The starting design was a nanobody modelled against a largely helical surface of a phage tail assembly chaperone from Ligilactobacillus acidipiscis. Every structure and binding outcome here was computed, with no measured affinity behind it.

Target sequence: MKIKVEQFKKTPFEVKASNKNVTAAYELQLNFAKVSQKMEQEDIDPMDIMQLNLDTTNHVIQFVCDILKLNDKQKDILEDMETQETTELATRISMRLMGMSEAEIASANEDKNGEEESPKK

Starting nanobody, numbered sequentially like the target: EVQLAESGGGLVEPGGSLRLSCAASGRVENIVVIGWGRQAPGKQRELVATITRGGILRYVDSVKGRFTISRDNAKNTVYLQMNSLKPEDTAVYYCNAKFKIQLFIYGESWGQGTQVTVSS

In silico complex, binder last:
């Protein structure tokens, strides 16, 4: 599949939906779900929050590096990106590997940007 | 970036009631869970009641049936109704919030605390 990341280069990255890459995508998404679940636990202490944030950041960075097979210049660019940008990139790449289109990902992001409002109808 | 201000503590006789309030300010839209912890003299701080953004309530066993957490979203305020108070409920009560700083990156805030004393 082709994944365009203009921060790194103008041409798309060629990414195979290999068993290795698809497995890495599911592992990333599972980690995100586990972190969200742990934050709602009543007994998680501040050091565990910091450890989860650190582990998540490192996992996200490593995932992008591994999937896109970044060269050293592209790794420097990634290292200088804001954490939110890197996490959004990793999320998009993982969803693409799991079979979502760019249009489906864009639609899903709109659904999660704010509170869900239930119309009376 | 979330600030918390508690009020409503005081002295009460056993069997009495108090209502604590916690006003949240700052980036309150990022709060994922908010609630109350307490620290009795010589003991570790413990969370006693929480409410998630989705409305899931959790209580420690020692306060179930006696304490009720509730939220007024229009005022960004969380309440702890404490009924049937016991001397062992004597503690400093703290408001606590966990919130998103960024996607999947989280932070935590505690308020200044309010004293609750249950004594004859």
């Amino acid at each position: 599949m082709k994944i365009k990341v203009e921060q790194f280069k103008k041409t798309p990255f060629e990414v195979k939906a290999s068993n290795k890459n698809v497995t890495a995508a599911y592992e990333l998404q599972l980690n995100f779900a586990k972190v969200s679940q742990k934050m709602e636990q009543e007994d998680i202490d501040p050091m565990d929050i910091m450890q989860l944030n650190l582990d998540t950041t490192n996992h996200v960075i490593q995932f992008v590096c591994d999937i896109l097979k970044l060269n050293d210049k592209q790794k420097d660019i990634l290292e200088d990106m804001e954490t939110q940008e890197t996490t959004e990139l990793a999320t998009r790449i993982s969803m693409r590997l799991m079979g979502m289109s760019e249009a489906e990902i864009a639609s899903a992001n709109e659904d999660k940007n704010g509170e869900e409002e239930s119309p009376k109808k | 970036e979330v600030q918390l201000a508690e009020s409503g503590g005081g002295l009460v006789e056993p069997g009495g009631s108090l209502r604590l309030s916690c006003a949240a300010s700052g980036r309150v839209e990022n709060i994922v869970v908010i609630g109350w912890g307490r620290q009795a003299p010589g003991k570790q701080r413990e969370l006693v009641a929480t409410i998630t953004r989705g409305g899931i309530l959790r209580y420690v066993d020692s306060v179930k049936g006696r304490f009720t957490i509730s939220r007024d979203n229009a005022k960004n305020t969380v309440y702890l109704q404490m009924n049937s108070l016991k001397p062992e409920d004597t503690a400093v009560y703290y408001c606590n919030a966990k919130f998103k700083i960024q996607l999947f990156i989280y932070g935590e805030s505690w308020g200044q605390g309010t004293q609750v004393t249950v004594s004859s």

CDR3 made most of the interface. Its Lys98 lay against target Met39, Gln102 against Thr83 and Gln84, Leu103 against Thr87, Phe104 against Phe32, Ile105 against Asn53 and Thr56, and Glu108 against Ile49. Binder Tyr106 rested on target Val35 and Met39 and made a backbone hydrogen bond to Asn53. From CDR2, Arg58 hydrogen-bonded to the backbone of target Glu40. Each candidate carried mutations in the nanobody and was compared with the parent sequence, the best design up to that point.

Tyr59Leu with Tyr106His greatly reduced predicted binding. Binder Tyr59 had no steady target contact, whereas Tyr106 touched target Val35 and Met39, making the smaller, more polar histidine the likelier cause. The candidate could not be placed reliably, so its new contacts were unknown.

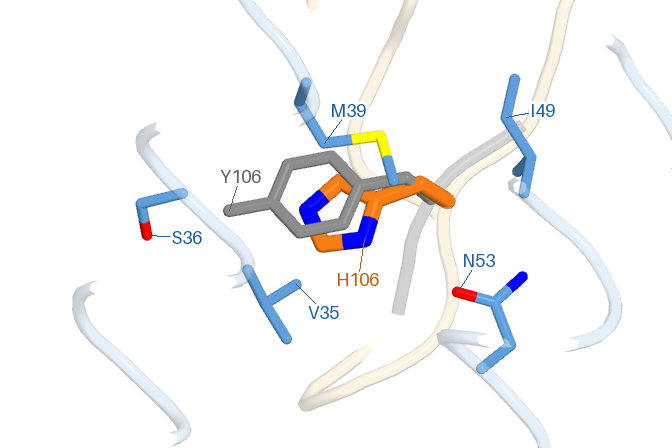
Tyr106His laid onto the parent's pose, with the old side chain gray, the new one orange, and target Val35, Met39, Asn53 and their neighbours blue. The close-ups each come from a single predicted structure, whose polar contacts are dashed; the text counts only contacts that most of the models share.

Leu103Phe with Phe104Gly gave a far poorer predicted binder with no dependable pose. Glycine removed the ring that had met target Phe32, while phenylalanine added bulk beside target Thr87. Either could have been responsible.

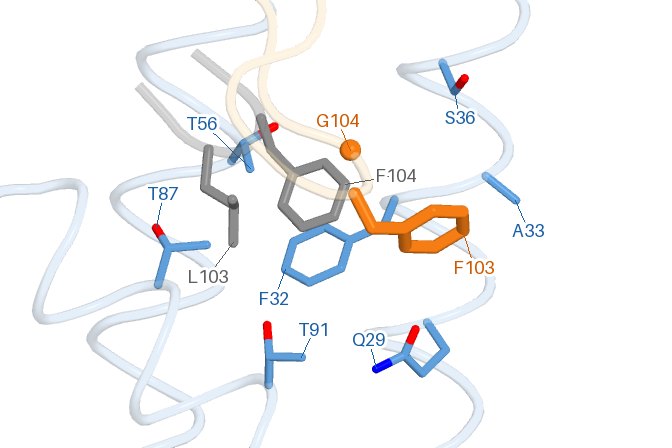
Leu103Phe and Phe104Gly near target Phe32, Thr56, Thr87 and Thr91.

Glu108Thr reduced predicted binding. Glutamate had lain against target Ile49, and the shorter threonine may have lacked the reach to do so, although the new pose was too uncertain to confirm this.

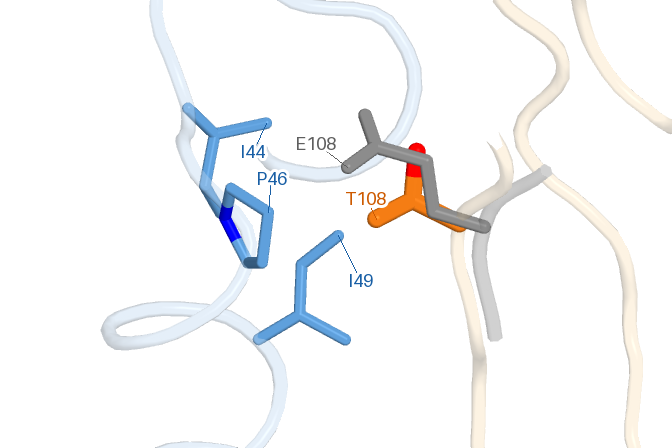
Glu108Thr beside target Ile44, Pro46 and Ile49.

With Lys98Ile, predicted binding was sharply reduced, and no convincing complex emerged. Lysine's flexible chain had rested on target Met39. Isoleucine is hydrophobic but shorter, branched and uncharged, which suggested that this position needed length or a positive tip.

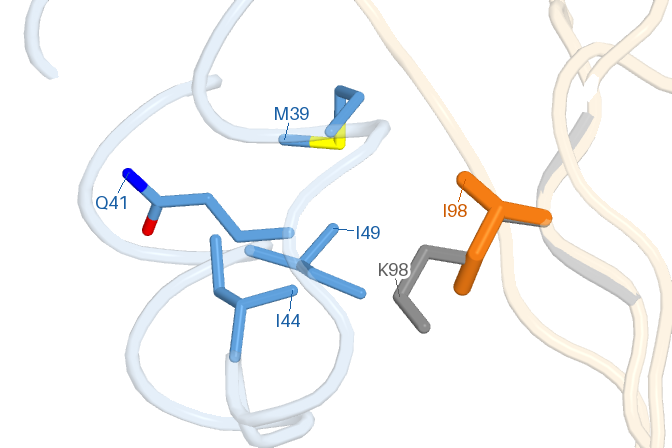
Lys98Ile laid onto the parent's pose near target Met39, Gln41, Ile44 and Ile49.

Phe104His improved predicted binding and entered the parent sequence. Histidine kept the contact with target Phe32, and neighbouring binder Leu103 gained one with target Glu88. A smaller, more polar ring may have suited a site where serine and threonine side chains flank the target's phenylalanine.

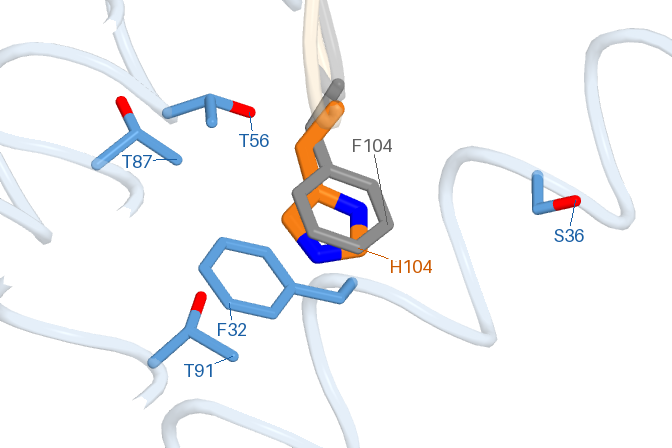
Phe104His among target Phe32, Ser36, Thr56, Thr87 and Thr91.

The candidate carrying Lys100Arg and Tyr106Asn was a much poorer predicted binder, and its placement was unresolved. Binder Lys100 had made no lasting contact, while Tyr106 now covered target Val35, Ser36 and Met39. Asparagine probably could not replace that broad aromatic surface, though the mutations were not separated.

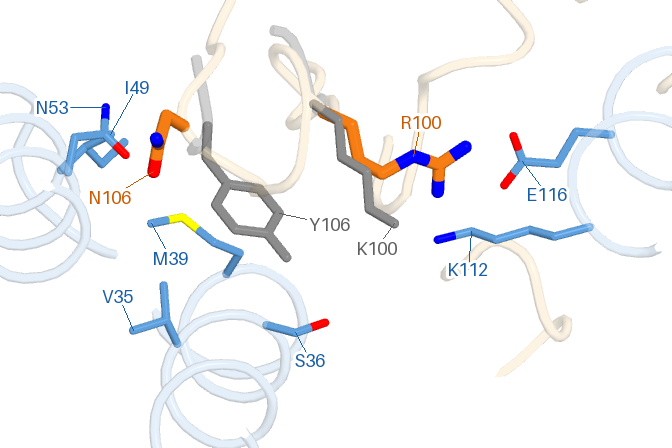
Lys100Arg and Tyr106Asn laid onto the parent's pose, with target Val35, Met39, Asn53, Lys112 and Glu116.

Val32Ile with Ile101Val made a better predicted binder, and both were carried forward. In CDR1, Val32 had only grazed target Met39 and Glu40, whereas isoleucine, one carbon larger, settled against them. Binder position 101 had no steady contact before or after. Filling a small gap was a plausible explanation, but the gain belonged to the pair.

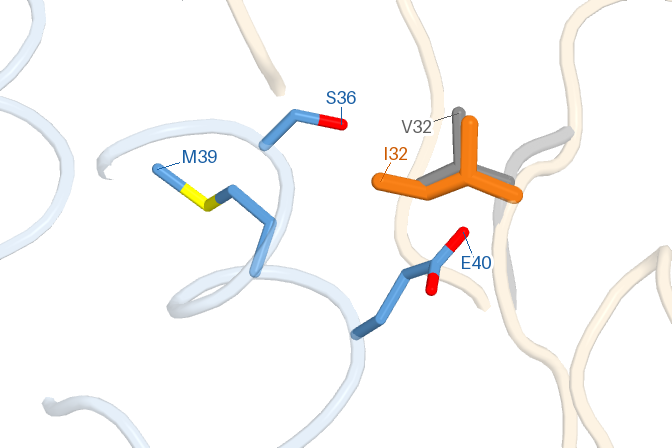
Val32Ile beside target Ser36, Met39 and Glu40.

Predicted binding was reduced by Leu103Ile with Glu108Ile. Binder Ile103 kept target Thr87 but lost Glu88, while Ile108 retained target Ile49 and added Pro46. Elsewhere, binder Lys98 gained hydrogen bonds to the backbone of target Met39 and Glu42, but a backbone hydrogen bond that the parent made from framework Leu47 to target Asp43 disappeared. The new contacts apparently did not make up for the losses.

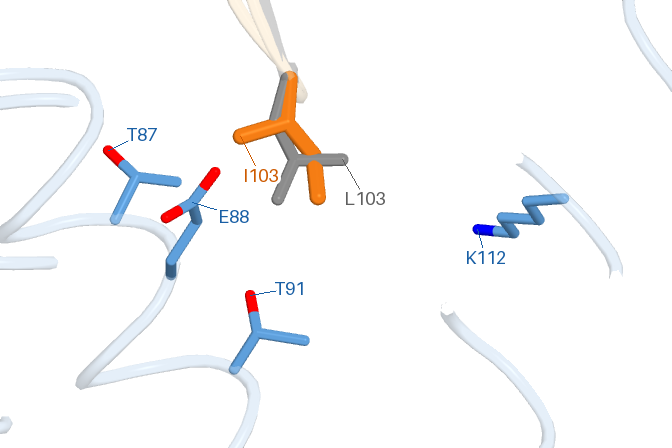
Leu103Ile near target Thr87, Glu88 and Thr91.

Tyr106Lys on its own greatly reduced predicted binding and left no trustworthy pose. A flexible, charged chain was presumably a poor substitute for a flat ring over target Val35, Ser36 and Met39. Here the loss could be assigned to binder position 106 alone.

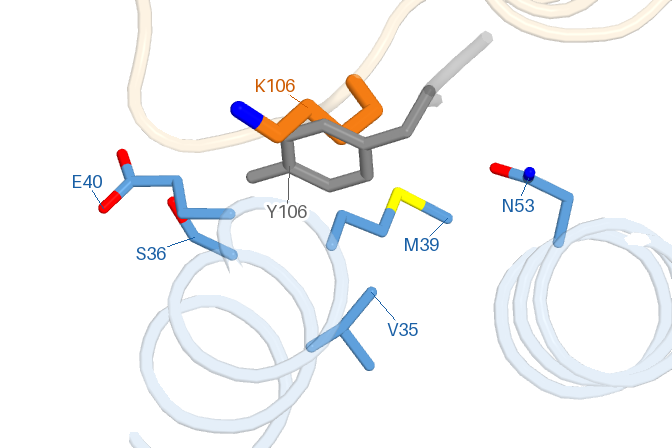
Tyr106Lys beside target Val35, Ser36, Met39 and Asn53.

Ile105Ser yielded a poorer predicted binder. Isoleucine had leaned on target Asn53 and Thr56, but serine only brushed Asn53, and the bond from binder Leu47 to target Asp43 was lost. Polar residues also offer surface to pack against, and serine seemed too small to use it.

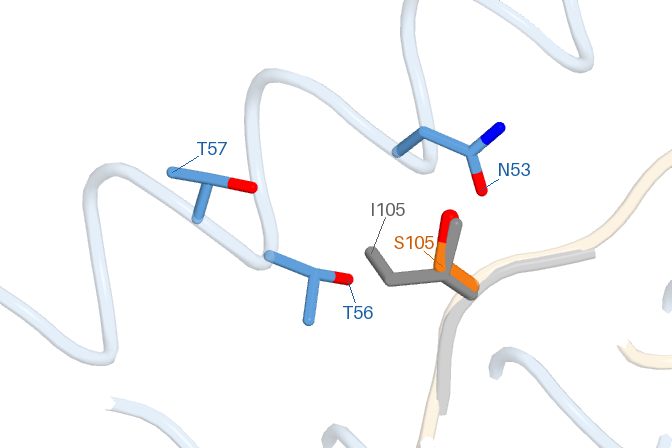
Ile105Ser next to target Asn53, Thr56 and Thr57.

After His104Gly, predicted binding was much reduced, and the nanobody could not be positioned with confidence. Glycine left no side chain to meet target Phe32 and may also have loosened the loop. Since phenylalanine and histidine had both made that contact, a ring appeared valuable here.

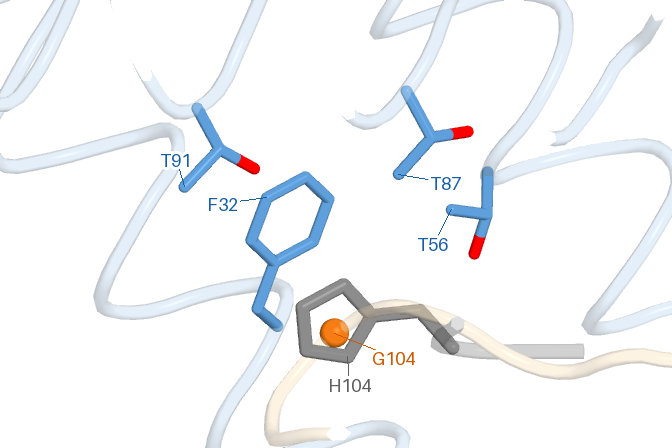
His104Gly among target Phe32, Thr56, Thr87 and Thr91.

Arg58Tyr with Tyr106Asn produced a far poorer predicted binder whose pose was uncertain. In the parent sequence, Arg58 lay against target Gln41 and Tyr106 against target Val35, Ser36 and Met39. Removing the ring at 106 fitted the earlier losses, so little could be concluded about tyrosine at 58.

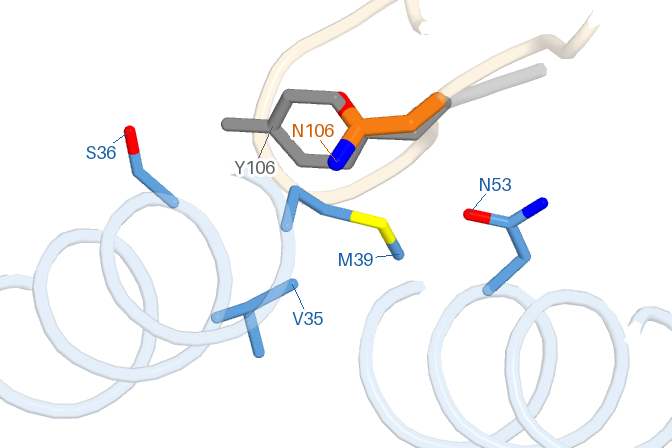
Tyr106Asn laid onto the parent's pose beside target Val35, Ser36, Met39 and Asn53.

Arg58Lys reduced predicted binding. Lysine exchanged arginine's packing against target Gln41 for a hydrogen bond to that residue's backbone, and binder Leu47 lost its bond to target Asp43. Because the charge was preserved, arginine's longer reach or flat end probably mattered.

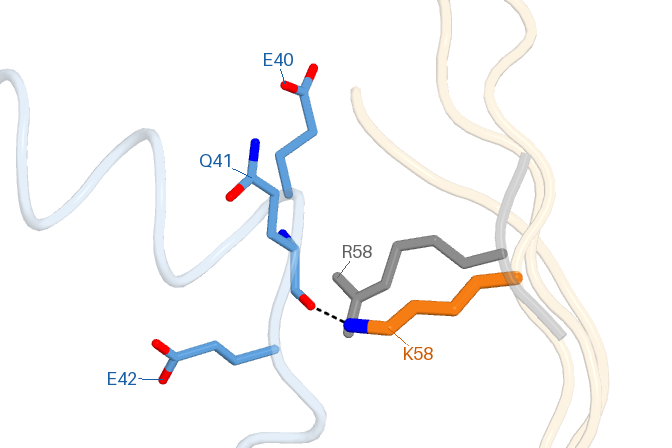
Arg58Lys near target Glu40, Gln41 and Glu42.

Combining Tyr106Phe and Glu108Arg reduced predicted binding steeply. One mutation removed the hydroxyl from the ring beside target Met39, and the other reversed the charge beside target Ile49. No reliable pose was available to help tell their effects apart.

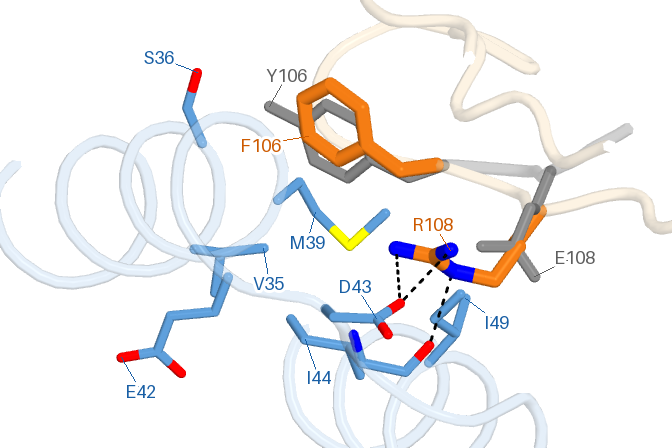
Tyr106Phe and Glu108Arg with target Val35, Met39, Asp43, Ile44 and Ile49.

Lys98Arg with Lys100Gln improved predicted binding, and this candidate became the parent sequence. Where lysine had simply touched target Met39, Arg98 packed against Met39 and Ile44 and hydrogen-bonded to the backbone of Met39, Glu42 and Ile44. Here a target helix gives way to a loop, an arrangement that tends to expose carbonyl oxygens suited to arginine's guanidinium group. This was the likely source of the gain, although Gln100, which like the lysine before it made no steady contact, may have contributed.

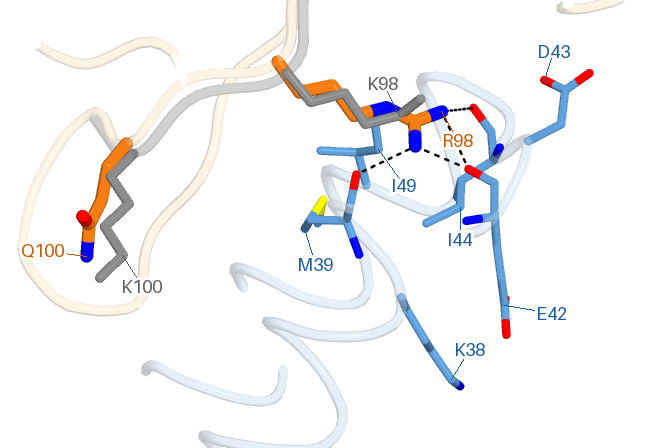
Lys98Arg and Lys100Gln with target Met39, Glu42, Asp43 and Ile44.

Val33Ile with Tyr106Phe gave a much poorer predicted binder. Binder Ile33 still touched target Glu40, and Phe106 kept tyrosine's contacts with target Val35, Ser36 and Met39, along with the backbone bond to Asn53. The contacts therefore did not explain the loss. Both candidates containing Phe106 fared badly, hinting that the hydroxyl mattered, but each carried another mutation.

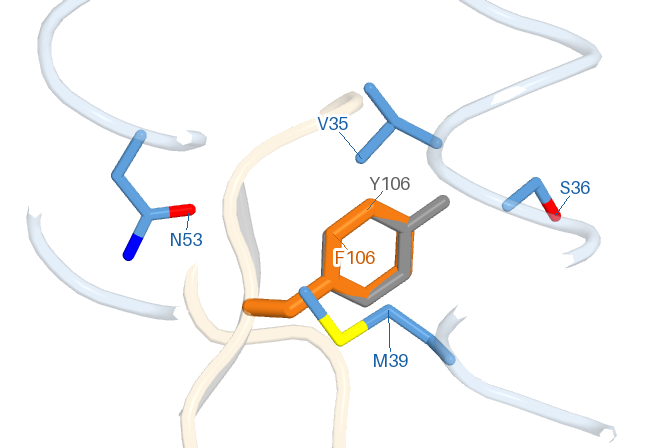
Tyr106Phe beside target Val35, Ser36, Met39 and Asn53.

The best design overall combined Val32Ile, Lys98Arg, Lys100Gln, Ile101Val and Phe104His. It was a far better predicted binder than the starting nanobody, with a confidently modelled interface.

Final sequence: EVQLAESGGGLVEPGGSLRLSCAASGRVENIIVIGWGRQAPGKQRELVATITRGGILRYVDSVKGRFTISRDNAKNTVYLQMNSLKPEDTAVYYCNARFQVQLHIYGESWGQGTQVTVSS

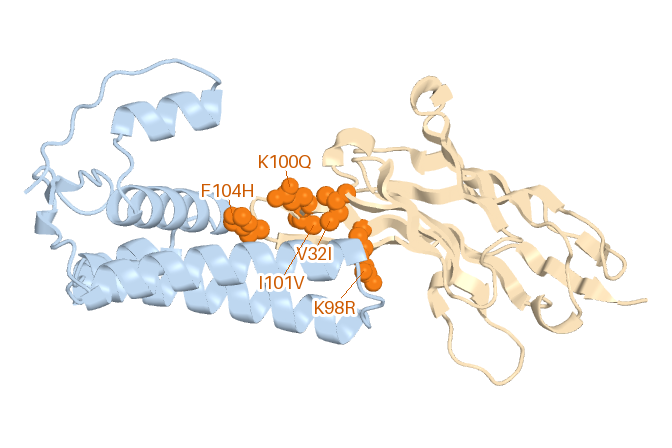
The final complex, with the target pale blue, the nanobody pale orange and the side chains that differ from the start as orange spheres.

Against this target, the predictions favored an interface carried by CDR3: tyrosine at binder position 106 over target Val35, Ser36 and Met39, a ring at 104, preferably histidine, against target Phe32, and arginine at 98 reaching the target backbone at Met39, Glu42 and Ile44. Around these, they favored binder Leu103 on target Thr87 and Glu88, Ile105 on Asn53 and Thr56, Glu108 on Ile49, Ile32 on Met39 and Arg58 on Gln41. The preferences at binder positions 32 and 103, and for arginine over lysine at 98, rested on paired mutations.

The predictions disfavored every candidate that replaced binder Tyr106, as well as glycine at 104, serine at 105, lysine at 58 and short, branched side chains at 98 or 108. Several poorer predicted binders also lost the bond from framework Leu47 to target Asp43, so a contact gained at a mutated position had to be weighed against changes across the rest of the interface.